How a nanobody might hold a nucleotidyltransferase domain: a walk through its mutants

We start with a nanobody of 117 residues, and with the question of how it sits on its target. The target is the polymerase beta nucleotidyltransferase domain-containing protein from Bacillaceae, possibly one domain of a longer chain. Everything here, structures and outcomes alike, is computed; nothing has been measured at the bench.

Target sequence: MDTKEVEKLVEQYAEQVIQEFPAELIVLFGSYAKGSAHKHSDIDVAVVVKHIEGDYLQSITRLFRIGEDVHVLIEPVLVGKDEYRGGFLEEIIKTGKVIYRRDRASA

Starting design: DVQLVESGGGVVQPGGSLRLSCVASGYGVIIAYAGWYRQAPGKEREKVAHIHFNGNTNYADSAKGRFTISRDESKNTVYLQMNSLRPEDTAAYYCRALIERTERLYWGQGTLVTVSS

Backbone model:
């Protein structure tokens, strides 16, 4: 898949995710965002929320299930800004492509 | 730091079996998701199978019916049981896992599987 196809898949994924999760950002990162991807590379997607509600393991499992309905190569991570520990969020913002951003009007 | 270490690779004859292990090390590690990938010489890396924390699994068409992914929570270990091995299964096999505490995806260093007569 080329980068344009991947971006469309992540847009479709984001549309499904925001129906179930209070995502503030959804970011394509990893090899597709850096331009180093090949045709079998995973599609790395960060789902960023303010705060992770409920069971983290159940939530990430659901995010993988949603991804499977869009494309099997989608590999999500769930990042809670309130629970955030370390430099991962800064790295994906620096190197990734924002596919979805919650605007202030939807709050 | 969290590390993933694969083991169990080796040389086997066609029709043979191998069991790969991927051990996650570090304090407080819980594997939320894990997958096995492989890369044959001159080819791109491909997913073989994955397993979620809740036990749900998925397999590539090339692996269905021959390979089984499983886990042992008490050992922070994910396994790939490979049966009926063929020369085309020759590859470096890599573990990838999402660790709950760190919220990050990690790769192992790989273990080599060679299937030859």

Residues are numbered straight along each chain, not by an antibody scheme. The modelling finds no placement of this starting design that we can trust, so we cannot say which target residues it touches. What we can read is its chemistry. The third loop, CDR3, is crowded with charge: Arg96, Glu100, Arg101, Glu103 and Arg104, with Leu98 and Leu105 among them. CDR1 offers Tyr33, and CDR2 offers His50, His52 and several asparagines. This is our first working design.

The first mutant carries A32F in CDR1, H50Y in CDR2 and E103I in CDR3. It is predicted to bind worse, and the working design stays. All three edits add bulk or greasiness, but neither version has a dependable pose, so no contact explains the result and no single edit can be blamed.

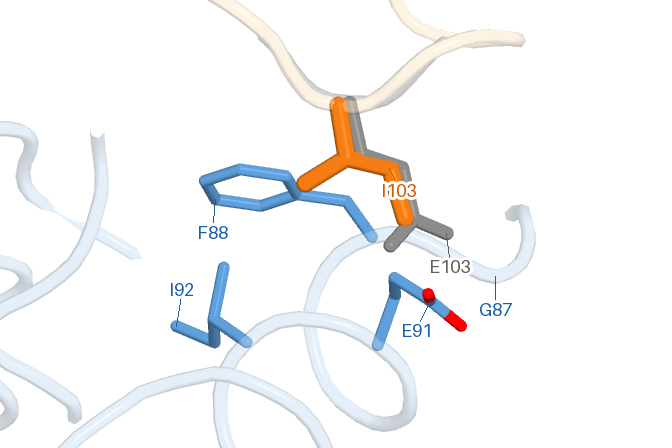
Close-up of E103I, old side chain gray and new one orange, with target residues Gly87, Phe88, Glu91 and Ile92 in blue. Dashes in these pictures mark polar contacts in a single prediction; a bond that most other predictions lack is treated as absent in the text.

The next mutant has one edit, L98F, in the middle of CDR3. Its predicted affinity is lower, so Leu98 is kept. Both side chains are hydrophobic, and the phenylalanine is larger and aromatic. Size may be the problem, though without a settled pose that is only an inference.

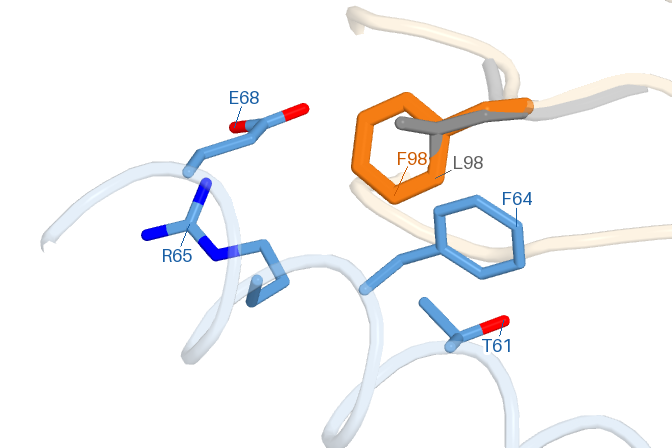
Close-up of L98F with target residues Thr61, Phe64, Arg65 and Glu68.

Now three CDR3 edits together: R96N, R101D and E103V. The modelled interface deteriorates, and the working design is unchanged. Two positive charges disappear and one negative charge arrives at position 101. That may suit an acidic patch on the target poorly, but the uncertain pose cannot show it.

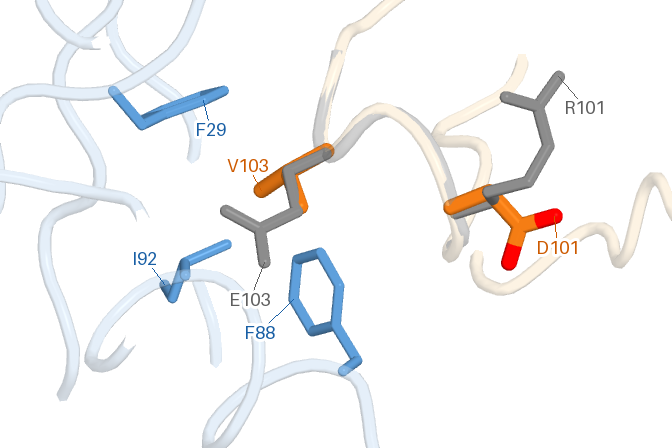
Close-up of E103V and R101D with target residues Phe29, Phe88 and Ile92.

The next mutant joins N58W in CDR2 to E100Y and E103V in CDR3. Predicted affinity is practically unchanged, and the working design is retained. Two acids give way to uncharged side chains and an asparagine becomes a large aromatic, with no net effect. Gains and losses could be cancelling, but the contacts are too uncertain to tell.

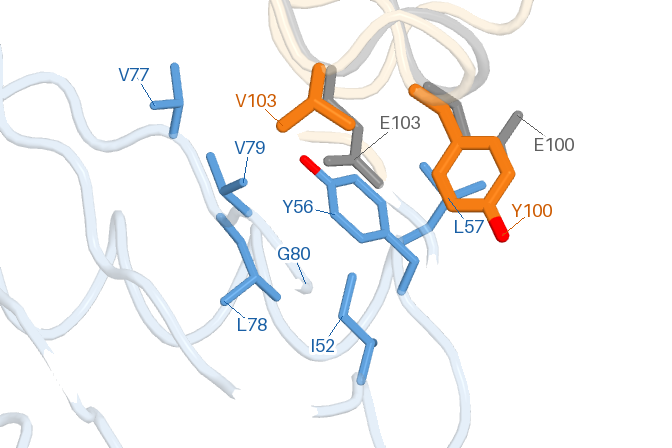
Close-up of E103V and E100Y with target residues Ile52, Tyr56, Leu57, Val77, Leu78, Val79 and Gly80.

Next come Y33G in CDR1 with L98I and R101Q in CDR3. This mutant is predicted to bind worse and is set aside. Y33G removes a whole aromatic side chain, a plausible loss, but the other two edits travel with it and no reliable contact separates them.

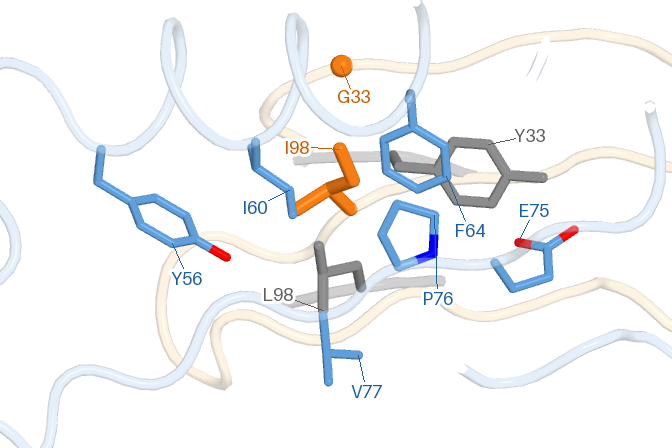
Close-up of L98I and Y33G with target residues Tyr56, Ile60, Phe64, Glu75, Pro76 and Val77.

Another mutant takes Y33F in CDR1, with E103V and R104V in CDR3. Again the predicted affinity is lower, and we keep what we have. Tyrosine loses its hydroxyl, and CDR3 loses one negative and one positive charge. Which change matters is hidden by the grouping.

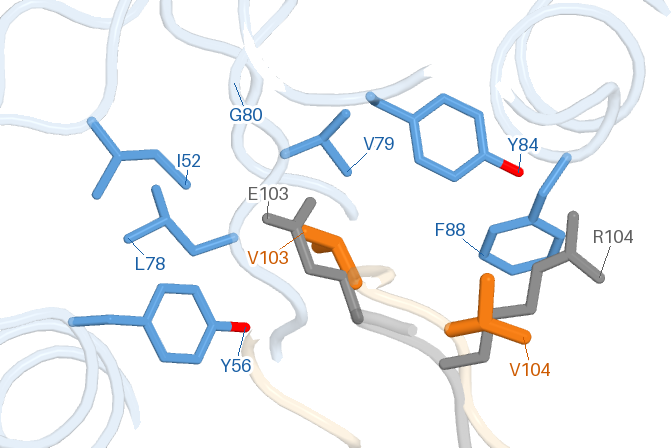
Close-up of E103V and R104V with target residues Ile52, Tyr56, Leu78, Val79, Gly80, Tyr84 and Phe88.

The following mutant makes three conservative CDR3 edits: L98M, R104K and L105M. It too is predicted to bind worse, so none is carried forward. Charge and greasiness are broadly preserved, which suggests that shape counts somewhere here, but the pose cannot say where.

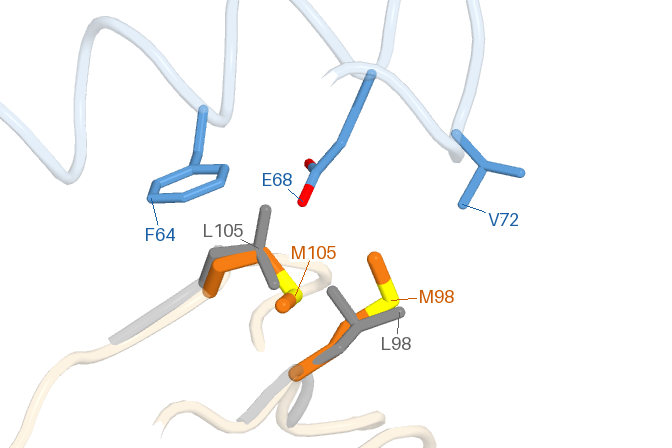
Close-up of L98M and L105M with target residues Phe64, Glu68 and Val72.

Here Y33F comes back, this time alone. The modelled interface deteriorates, and Tyr33 stays. This is a cleaner test: the ring remains and only the hydroxyl goes. The inference is that position 33 benefits from that polar group, although we cannot yet see what it might meet.

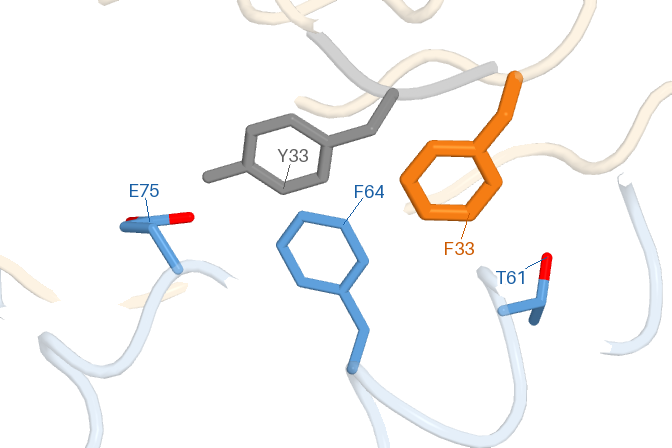
Close-up of Y33F with target residues Thr61, Phe64 and Glu75.

The next mutant combines H52L in CDR2 with E103V and L105Y in CDR3. It is predicted to bind far better, and it becomes the working design. Now there is a pose to read. Leu52 lies against the target's Thr61, Phe64 and Arg65, while Val103 rests on Tyr56. Tyr105 covers Phe64, Glu75, Pro76 and Val77, and its side chain hydrogen-bonds to the backbone of Pro76. Greasy and aromatic groups probably suit this largely hydrophobic surface. E103V brought no gain in its earlier combinations, so it is unlikely to be enough by itself, but the credit cannot be divided further.

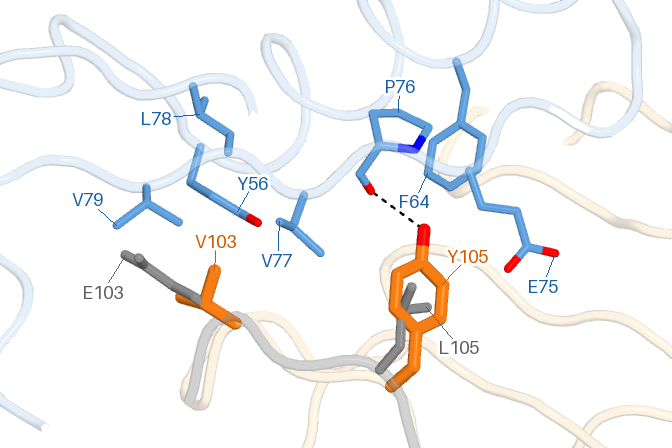
Close-up of E103V and L105Y with target residues Tyr56, Phe64, Glu75, Pro76, Val77, Leu78 and Val79.

On this new background comes a single edit, N54D in CDR2. Predicted affinity is higher, and Asp54 joins the working design. Asn54 already touched the target's Thr61. Asp54 keeps that contact and adds a salt bridge with Arg65, a natural pairing of opposite charges and the likely reason for the gain. The binder's Asn56 also picks up a hydrogen bond to Glu68.

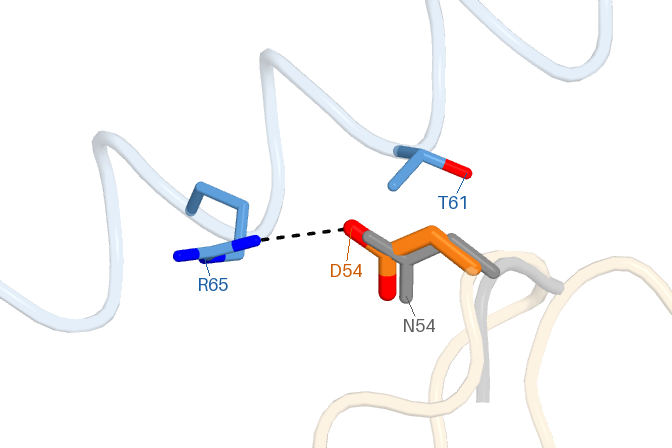
Close-up of N54D with target residues Thr61 and Arg65.

Now L52N and N56K in CDR2 meet L98V in CDR3. The mutant is predicted to bind far worse, and the working design stands. Before the edits, Leu52 covers Thr61, Phe64 and Arg65, Asn56 reaches Arg65 and Glu68, and Leu98 sits on Ile60 and Phe64. Afterwards the model no longer gives a trustworthy pose. A polar Asn52 and a Lys56 facing the positively charged Arg65 both look unfavorable, but the edits are not separated.

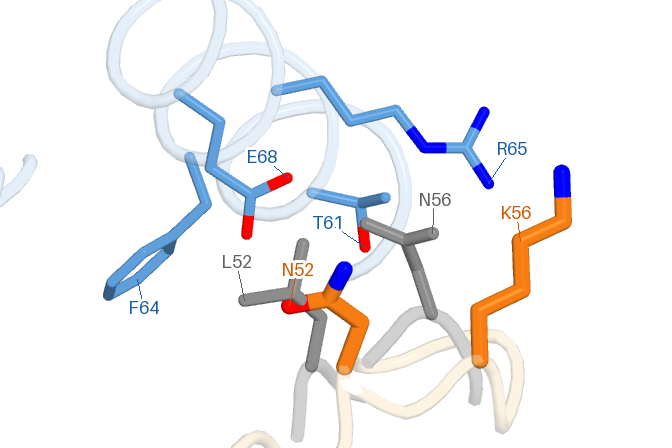
Close-up of L52N and N56K with target residues Thr61, Phe64, Arg65 and Glu68.

The next mutant changes Y33L in CDR1, L52Y in CDR2 and L98M in CDR3. Its predicted affinity is much lower, and it is dropped. In the working design Tyr33 rests on Phe64 and hydrogen-bonds to Glu75, a bond that leucine's side chain cannot make. That loss may contribute, alongside the changes at Leu52 and Leu98, but again the settled pose is gone.

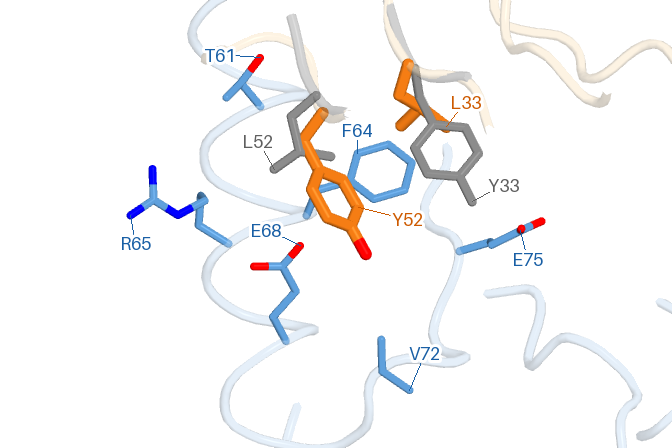
Close-up of L52Y and Y33L with target residues Thr61, Phe64, Arg65, Glu68, Val72 and Glu75.

Next we have Y33N in CDR1, L52P in CDR2 and R96A in CDR3. The modelled interface deteriorates severely, and nothing is adopted. The binder's Arg96 had formed salt bridges with three target acids, Asp42, Asp44 and Glu75. Alanine has no charge to offer them, which probably hurts, though the aromatic ring at 33 and the leucine at 52 vanish in the same step.

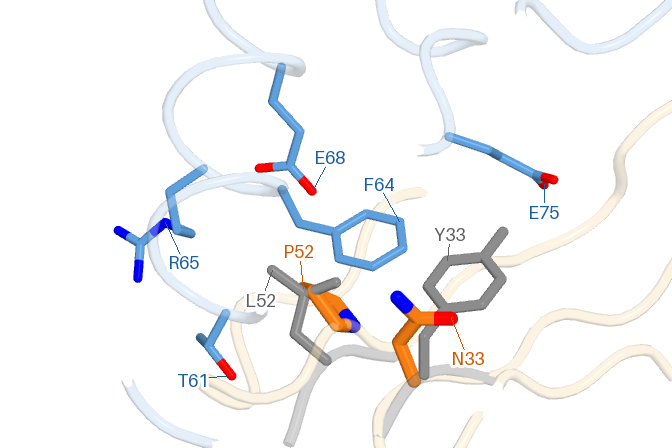
Close-up of L52P and Y33N with target residues Thr61, Phe64, Arg65, Glu68 and Glu75.

Three neighbors in CDR3 change next: E100Y, R101M and T102S. This mutant is predicted to bind better and becomes the working design. Tyr100 touches Tyr56 and Leu57, just as Glu100 did. Met101 gains Ile52 and Tyr56, where Arg101 had no lasting contact, and Ser102 only grazes the target. Nearby, Val103 now reaches Tyr84 and Phe88, while Arg104 lets go of Phe88 and Tyr105 loses its packing against Pro76. Swapping charge for greasy surface is the likely benefit, shared among edits we cannot separate.

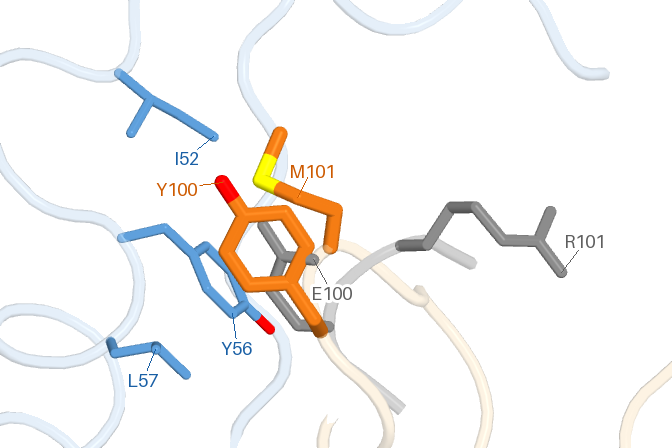
Close-up of E100Y and R101M with target residues Ile52, Tyr56 and Leu57.

The next mutant has three CDR2 edits: H50R, L52M and N56E. It is predicted to bind far worse, so the working design holds. On paper this is surprising. Arg50 forms a salt bridge with Glu68, where His50 had a hydrogen bond, and Glu56 forms one with Arg65. But Met52 loses Arg65, and Ile30, Tyr37 and Asp54 each lose a packing contact elsewhere. The contacts do not fully explain so large a drop; they do show that added salt bridges guarantee nothing.

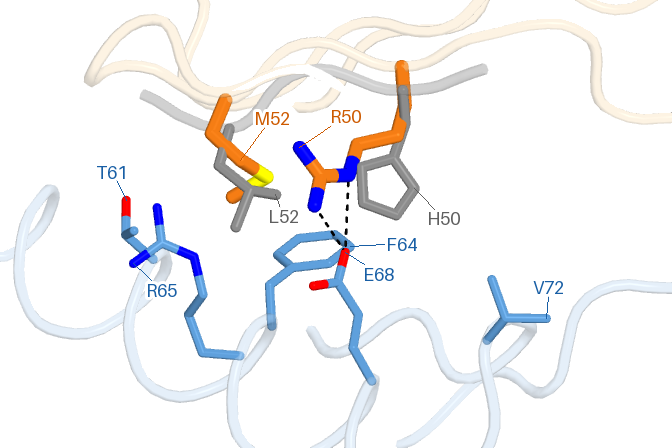
Close-up of L52M and H50R with target residues Thr61, Phe64, Arg65, Glu68 and Val72.

Now D54H and N56Y in CDR2 are paired with L98F in CDR3. Predicted affinity is far lower, and the edits are discarded. Tyr56 actually gains contact with Glu68, and His54 stays on Thr61. Phe98, however, leaves Ile60 and Phe64 for Tyr56 and Val77, while Met101 loses Ile52 and Tyr56. The bulkier ring may disturb its neighbors, which fits the earlier L98F result, but the CDR2 edits could share the blame.

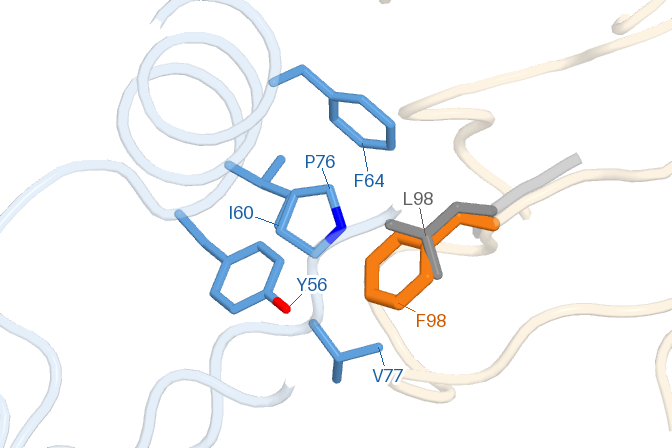
Close-up of L98F with target residues Tyr56, Ile60, Phe64, Pro76 and Val77.

Here is a mutant with I30N and Y33D in CDR1 and Y100R in CDR3. It is predicted to bind far worse, and the working design remains in place. Asn30 loses Leu57, Asp33 gives up Phe64 for a faint touch on Thr61, and Arg100 keeps Leu57 but not Tyr56. Polar and charged groups replacing greasy ones probably fit this surface badly. The whole pose also shifts, so residue-by-residue comparison is only a guide.

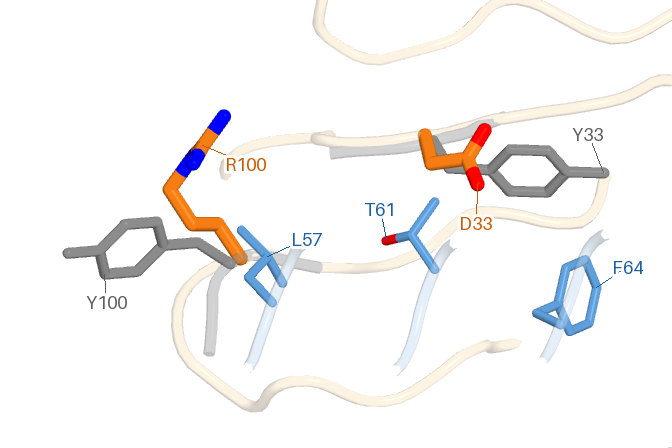
Close-up of Y33D and Y100R with target residues Leu57, Thr61 and Phe64.

That leaves the mutant with E100Y, R101M and T102S as the overall best. It also carries H52L, N54D, E103V and L105Y, and is predicted to bind far better than the starting design.

Final design: DVQLVESGGGVVQPGGSLRLSCVASGYGVIIAYAGWYRQAPGKEREKVAHILFDGNTNYADSAKGRFTISRDESKNTVYLQMNSLRPEDTAAYYCRALIYMSVRYYWGQGTLVTVSS

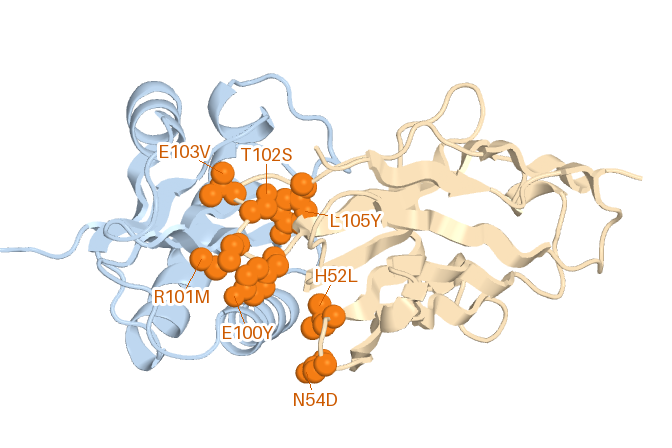
The whole final complex, target pale blue and binder pale orange, with the side chains that differ from the start as orange spheres.

So what does this target seem to want? The predictions favor a greasy center with charge placed at its edges. Leu52 and Leu98 cover the helix residues Ile60, Thr61, Phe64 and Arg65. Every replacement tried for either leucine scores worse, though only L98F was tested alone. Tyr33 should stay a tyrosine: even losing its hydroxyl costs predicted affinity. In CDR3, Tyr100, Met101 and Val103 suit the hydrophobic patch around Ile52, Tyr56, Leu57, Tyr84 and Phe88, and Tyr105 bridges Phe64 and the strand at Glu75 to Val77.

For charge, Arg96 belongs opposite Asp42, Asp44 and Glu75. An acid at 54 is favored near Arg65, although its salt bridge is no longer seen in the final pose. His50 and Asn56 are best left alone on present evidence, which comes only from grouped edits. What to avoid is polar or charged side chains facing the greasy patch, bulk at position 98, and new salt bridges bought at the expense of packing. These remain computed preferences, and whether the design truly binds is still unknown.